The target is the DNA mimic protein DMP19 C-terminal domain-containing protein from Burkholderiales.

Target sequence: MTQSLSERASEISTAEVKKVDGDVFKLPEAFQTVVVIETAQGIIDNGGLEYFFESDFLSKPPYAFFVDVFRRIGAEGVAHCIEAASRMFPFPDAHLYEGKRQLWLDSVKHDETHEFVGLSRRACGDESVFRKLADYVEKNRHAFDGV

Starting binder sequence: MGVLFLLFLLIKNNPFFRNMFERLFRRYSDDDPEVFDKFIDFLDTTDEDADEDDFDEFYDSLSDEEKEIFERLFKRFENAFLAFFFFTGKPRLR

Predicted complex (target, then binder):
């Protein structure tokens, strides 16, 4: 059976992130994009923005980095949701402070009327993200050509 | 203990990883759904204490062609699990 370009790109990018011990800032842009989108959207699809913001990432990227990567593939809807929600933390550098993030998230995540919950619902299950990632991979196929 | 059985345990015991496995099948949508459906049925009908013998019985019930498809589905999942693991380092599972 023949492996699709998207599947091959995912396998290559996974192998590359392993080599850099999870530091996505050391990856060439194409591999970084695949790993970041697959991981971030996978988390969002499982538990919304609540789960995404509860998560830690080894290289501790600021949330603006995630926003930039989603915009890179044209996934503006999810990019906006992350950006708007990340600005709601009542303290700076939220990506560095898991405990503070958790306390704030616990205070809002069960309030169905809170804007955070609305943004979370919009980001969760956005079917366009992986289509846009596949288009990005096609445009950058030379980065994934070869083994 | 084989790699397939370890992956089976991840999927069976963690709703997060089960959802990841199911999303990957639907995302790549070029596979025969019969093998996927057989595995989902196996997951839904086996109890929490399923062991390697139970998994081996399921796997051995597949034809050689079905085994190739099953292993492809599991390789996709393994890749996604590894990417998730290496980027988060210590995943919080829901």
């Amino acid at each position: 059976m023949t492996q699709s370009l998207s599947e091959r790109a995912s396998e290559i990018s996974t192998a590359e992130v392993k080599k850099v011990d999870g530091d996505v800032f050391k990856l060439p842009e194409a591999f970084q994009t695949v790993v970041v989108i697959e991981t971030a959207q996978g988390i969002i699809d499982n538990g919304g923005l609540e789960y995404f913001f509860e998560s830690d990432f080894l290289s501790k990227p600021p949330y603006a980095f995630f926003v930039d990567v989603f915009r890179r593939i044209g996934a503006e809807g999810v990019a906006h949701c992350i950006e708007a929600a990340s600005r709601m933390f009542p303290f700076p550098d939220a990506h560095l402070y898991e405990g503070k993030r958790q306390l704030w998230l616990d205070s809002v995540k069960h309030d169905e009327t809170h804007e955070f919950v609305g943004l979370s619902r919009r980001a969760c299950g956005d079917e366009s993200v992986f289509r846009k990632l596949a288009d990005y991979v096609e445009k950058n196929r030379h980065a994934f050509d070869g083994v | 203990m084989g790699v397939l059985f370890l992956l089976f345990l991840l999927i069976k015991n963690n709703p997060f990883f089960r959802n990841m496995f199911e999303r990957l099948f639907r995302r790549y949508s070029d596979d025969d759904p019969e093998v996927f459906d057989k595995f989902i049925d196996f997951l839904d009908t086996t109890d929490e204490d399923a062991d390697e013998d139970d998994f081996d019985e399921f796997y051995d019930s597949l034809s050689d062609e079905e085994k190739e498809i099953f292993e492809r589905l599991f390789k996709r999942f393994e890749n996604a699990f590894l990417a998730f693991f290496f980027f988060t380092g210590k995943p919080r599972l829901r």

All structures and mutation effects below came from computational prediction, and none was measured.

## Design 1: A83Q

A83Q, in the binder's fifth helix, was computed to be favorable. Alanine had only rested against target T14. Glutamine kept that contact, reached target V35, and hydrogen bonded to S10, T14 and E38. Its amide can both donate and accept hydrogen bonds, which probably suited this polar patch. Although binder R27 lost its salt bridge to target E38, this design became the template.

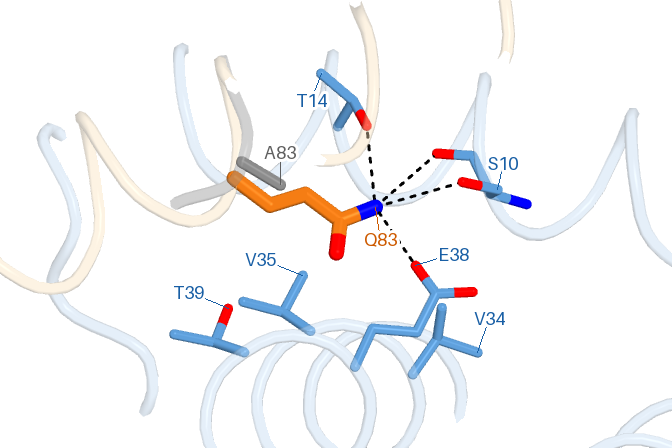
A83Q with target S10, T14, V35 and E38, showing the old side chain in gray, the new one in orange and target residues in blue. Here and below, any dashes link polar atoms that lie close in one sampled model; only those that persist from model to model count as bonds in the text.

## Design 2: Y28K

Y28K, in the second helix, was disfavored by the calculation and was dropped. Tyrosine had only grazed target S6, and lysine found no consistent partner. So small a direct change hardly explained the result, though binder R23 also lost a hydrogen bond to the backbone of target D45.

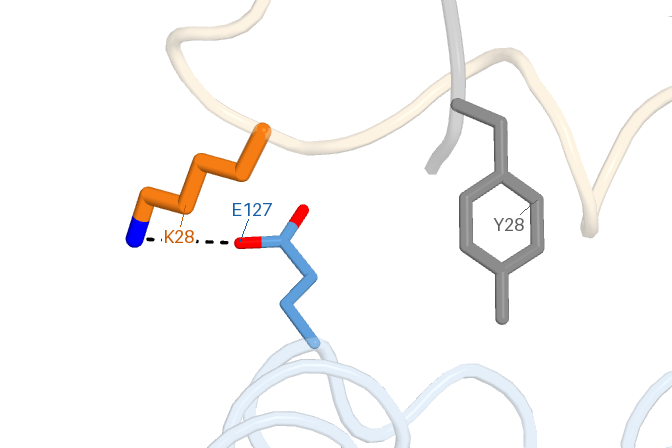
Y28K near target E127, with the old binder overlaid on the new pose.

## Design 3: N79S

N79S, in the fifth helix, left the score essentially unchanged, so the template kept N79. Serine retained the backbone hydrogen bond to target T14 and packed against S10 instead of T14. The asparagine amide therefore seemed dispensable.

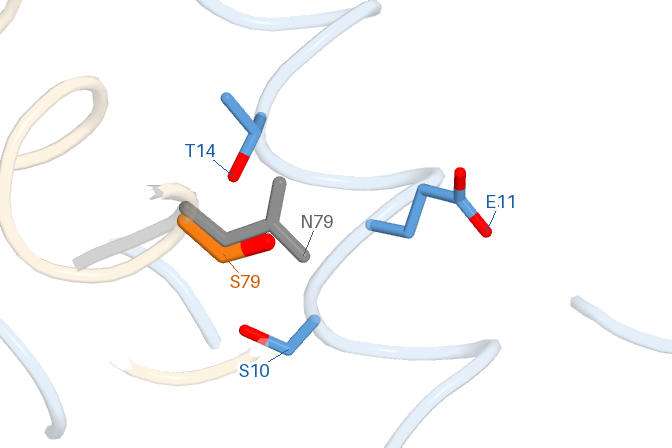
N79S beside target S10, E11 and T14.

## Design 4: R76H

With R76H, a turn earlier on that helix, the design was expected to be a weaker binder, and arginine stayed. It had hydrogen bonded to target S4 and S6 while lying against S6 and E7. Histidine bonded to and touched only E7. The shorter, mostly neutral ring probably could not match arginine's reach to the serines.

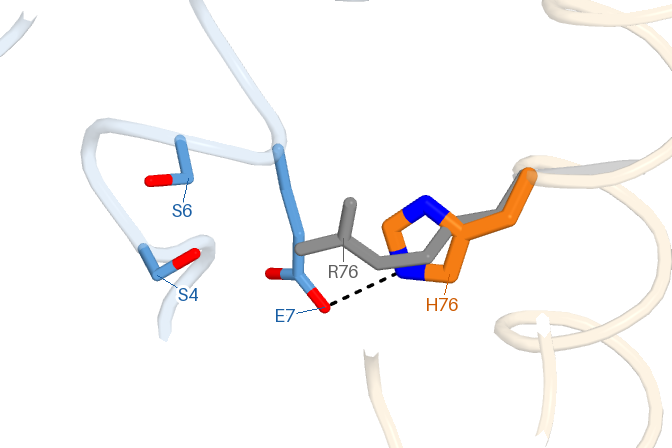
R76H with target S4, S6 and E7.

## Design 5: T88H

The predicted effect of T88H, in the loop after the fifth helix, was negative, and it was not kept. Threonine had packed against target F57. Histidine did too, adding contact with I43 and a hydrogen bond to S55, but binder N79 lost its backbone bond to target T14. The bulkier ring may have shifted the neighboring helix at a cost its new contacts did not repay.

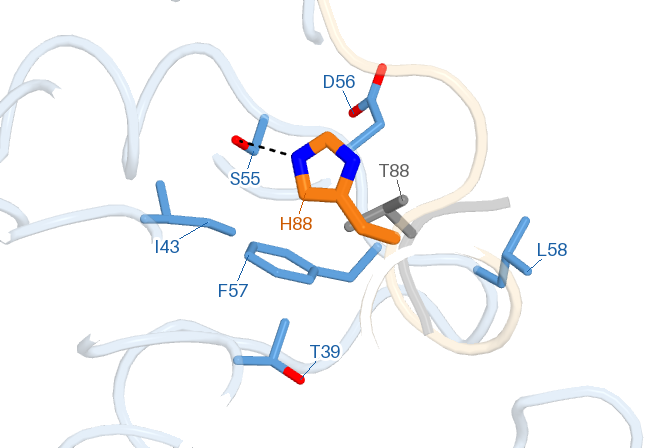
T88H among target I43, S55 and F57.

## Design 6: G89N

G89N, at the next loop position, was superior by the score. Glycine had scarcely reached target L58. Asparagine packed against D56 and L58, and its backbone hydrogen bonded to that of D56. Replacing a flexible glycine may have helped settle the binder's loop against the target's. Binder Q83 lost a hydrogen bond to target S10, but the template now carried both A83Q and G89N.

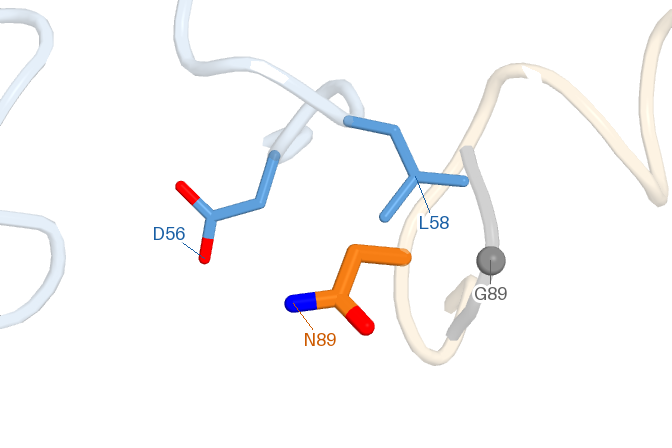
G89N next to target D56 and L58.

## Design 7: F84M

F84M, in the fifth helix, made no clear difference to the prediction and was not adopted. Phenylalanine had leaned on target I43, whereas methionine leaned on T39. One hydrophobic contact apparently substituted for another, suggesting that an aromatic ring was not essential here.

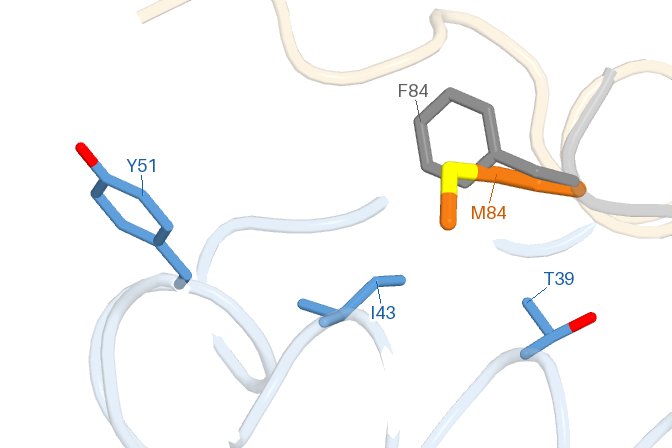
F84M with target T39, I43 and Y51.

## Design 8: F87K

F87K, at the end of the fifth helix, was strongly disfavored and was discarded. Phenylalanine had filled a pocket lined by target V24, V35, V36, T39, F57, P61 and F66, with its backbone hydrogen bonded to that of L58. With lysine, the binder could not be placed reliably, so there were no new contacts to interpret. A charged, flexible side chain was probably a poor match for this largely nonpolar pocket.

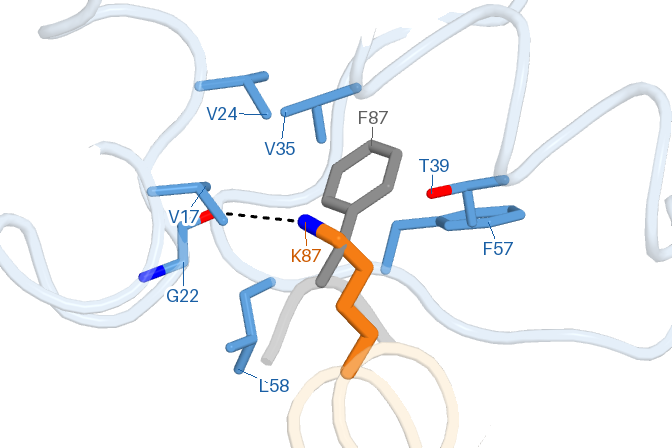
F87K with target V24, V35, T39, F57 and L58.

## Design 9: R92K

The calculation was indifferent to R92K, in the binder's C-terminal loop, and R92 remained. Both residues hydrogen bonded to target Y51 through the binder backbone, an interaction that needs no particular side chain. Lysine added a salt bridge to target E98 without evident benefit, perhaps because exposed charge pairs compete with water.

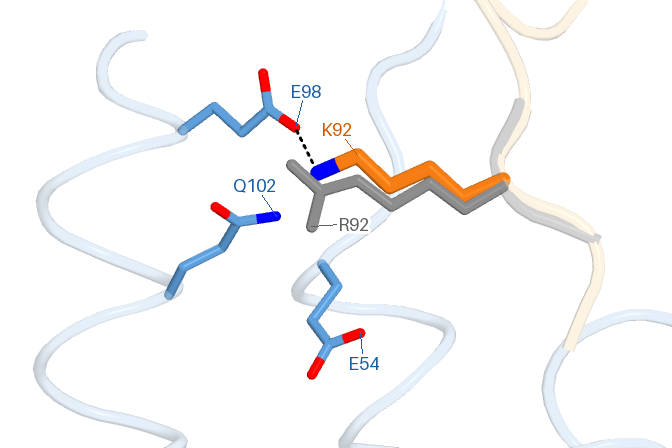
R92K near target E54, E98 and Q102.

## Design 10: L93Y

L93Y, in the same loop, scored about level with the template, which was retained. Leucine had just brushed target Y51, and tyrosine made no lasting contact. Binder R92 and R94 also lost contacts with Y51, suggesting that this tail's exact placement mattered little.

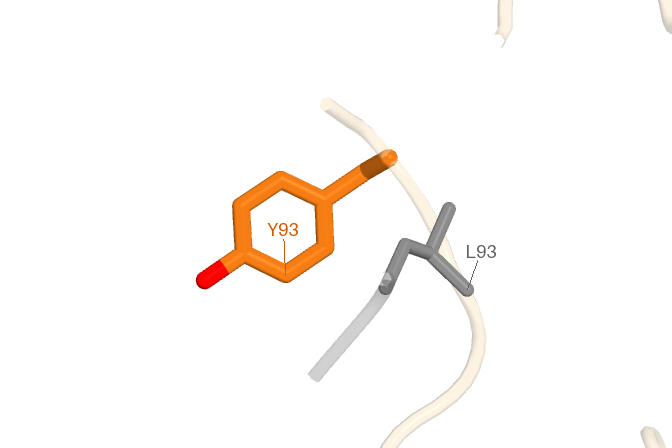
L93Y with the old binder overlaid on the new pose and no target residue close enough to draw.

## Design 11: N79Y

N79Y, in the fifth helix, was expected to give a stronger binder. Asparagine's packing and backbone bond to target T14 gave way to tyrosine packing across S10 and E11. Nearby, binder Q83 regained its bond to target S10 and packed against E38, while binder F86 reached target T14. Serine had also touched S10 without benefit, so the ring's broader coverage or these neighboring adjustments probably mattered. N79Y joined the template.

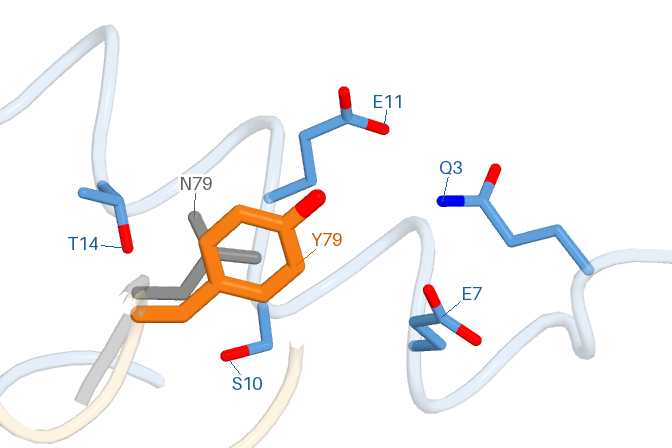
N79Y with target E7, S10, E11 and T14.

## Design 12: R27F

R27F, in the second helix, had a large negative predicted effect and was set aside. Arginine had packed against target F130, and phenylalanine touched both F130 and R131, so direct packing did not explain the drop. Binder R23 lost its hydrogen bond to target N46 while forming a salt bridge with D45. That rearrangement, or removing a positive charge near acidic target residues, may have been responsible.

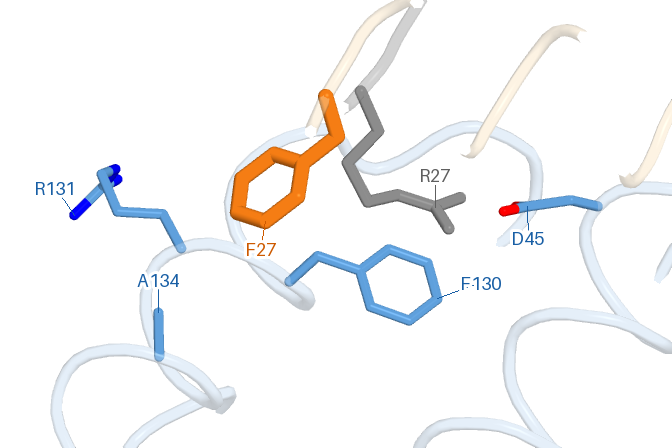
R27F beside target D45, F130 and R131.

## Design 13: L82E

L82E, in the fifth helix, was computed to be roughly neutral, and the template kept leucine. Glutamate preserved the packing against target T14 and added a salt bridge to K18. However, binder Q83 lost its bond to the backbone of target S10, and binder F86 lost contact with T14. The gains and losses may have canceled.

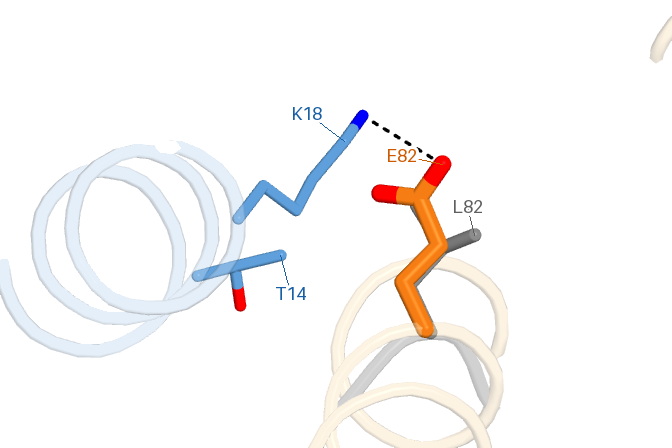
L82E with target T14 and K18.

## Design 14: F86Y

F86Y, a turn further along, was neither favored nor disfavored and was not carried forward. Both rings packed against target T14, V17 and K18. The added hydroxyl made no hydrogen bond to the target, so the shared ring presumably did the work.

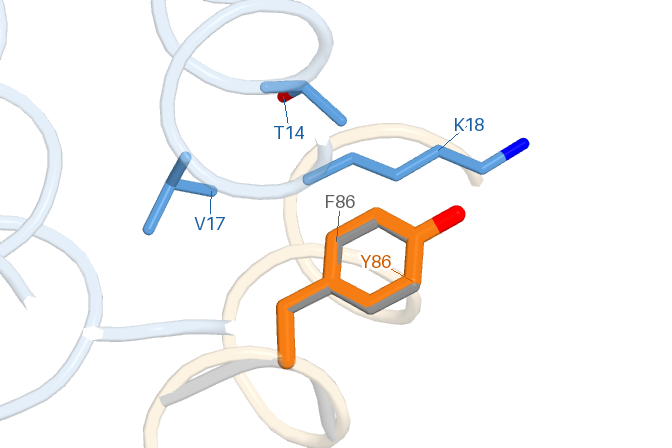
F86Y against target T14, V17 and K18.

## Design 15: F87W

F87W, at the end of the fifth helix, was far inferior by the score, and phenylalanine stayed. Tryptophan occupied the same pocket and gained a hydrogen bond to the backbone of target L58, but lost contact with V35 and P61. Binder Q83 and F86 also lost packing against target E38 and T14, respectively. The larger ring probably fitted poorly and disturbed the helix. Together with F87K, this suggested that the pocket selected for shape as well as hydrophobicity.

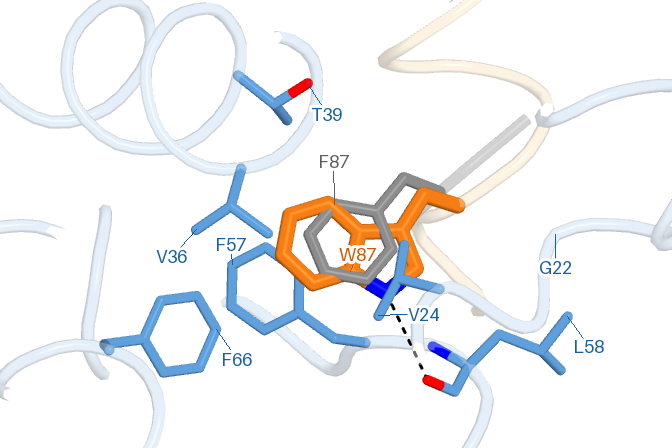
F87W with target V24, V36, T39, F57, L58 and F66.

## Design 16: R27E

R27E, in the second helix, was computed to be highly unfavorable, leaving the template unchanged. Glutamate still packed against target F130, as arginine had. As with R27F, binder R23 formed a salt bridge with target D45 and lost its bond to N46, and here it also lost its bond to the D45 backbone. Both replacements removed a positive charge and rearranged R23, so either effect could have underlain the shared penalty.

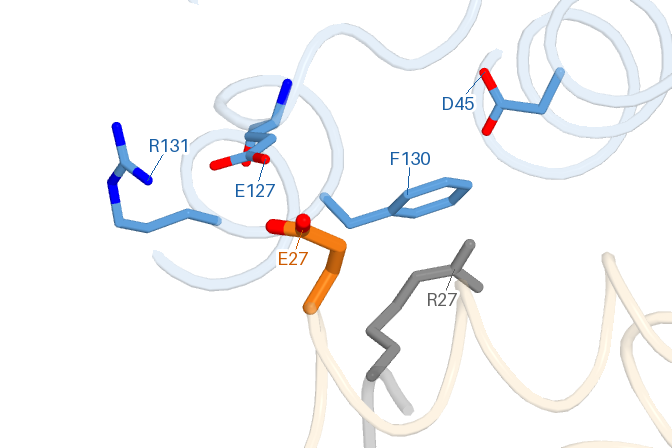
R27E near target D45, E127, F130 and R131.

## The final design and what the predictions favored

The best design combined A83Q, G89N and N79Y. It was far superior to the starting binder by the score, and its interface was predicted with confidence.

Final sequence: MGVLFLLFLLIKNNPFFRNMFERLFRRYSDDDPEVFDKFIDFLDTTDEDADEDDFDEFYDSLSDEEKEIFERLFKRFEYAFLQFFFFTNKPRLR

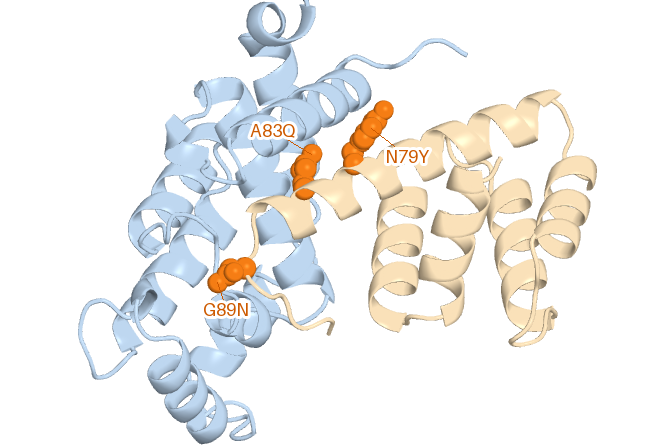
The final complex, with the target in pale blue, the binder in pale orange and the side chains that differ from the start as orange spheres.

The predictions favored an interface built around the binder's fifth helix. Position 87 called for phenylalanine in the target's hydrophobic pocket around V24, V35, V36 and F57, where both a charge and a larger ring were heavily penalized. Along the target's first helix, the calculation preferred arginine at binder 76 to reach S4 and S6, tyrosine at 79 to cover S10 and E11, and glutamine at 83 to bond with S10, T14 and, on the neighboring helix, E38. In the binder's following loop, it preferred threonine to histidine at 88, and asparagine to glycine at 89, against target D56 and L58.

On the binder's second helix, the predictions favored keeping R27 and Y28, although their direct contacts did not show why. F16 and R23 held the target patch around D45, N46 and Y51 but were never mutated. Binder positions 82, 84, 86, 92 and 93 each tolerated the one substitution tried, and the salt bridges added at 82 and 92 brought no computed gain. The changes to avoid, by these predictions, were replacing F87 or R27 and, less severely, Y28K, R76H and T88H.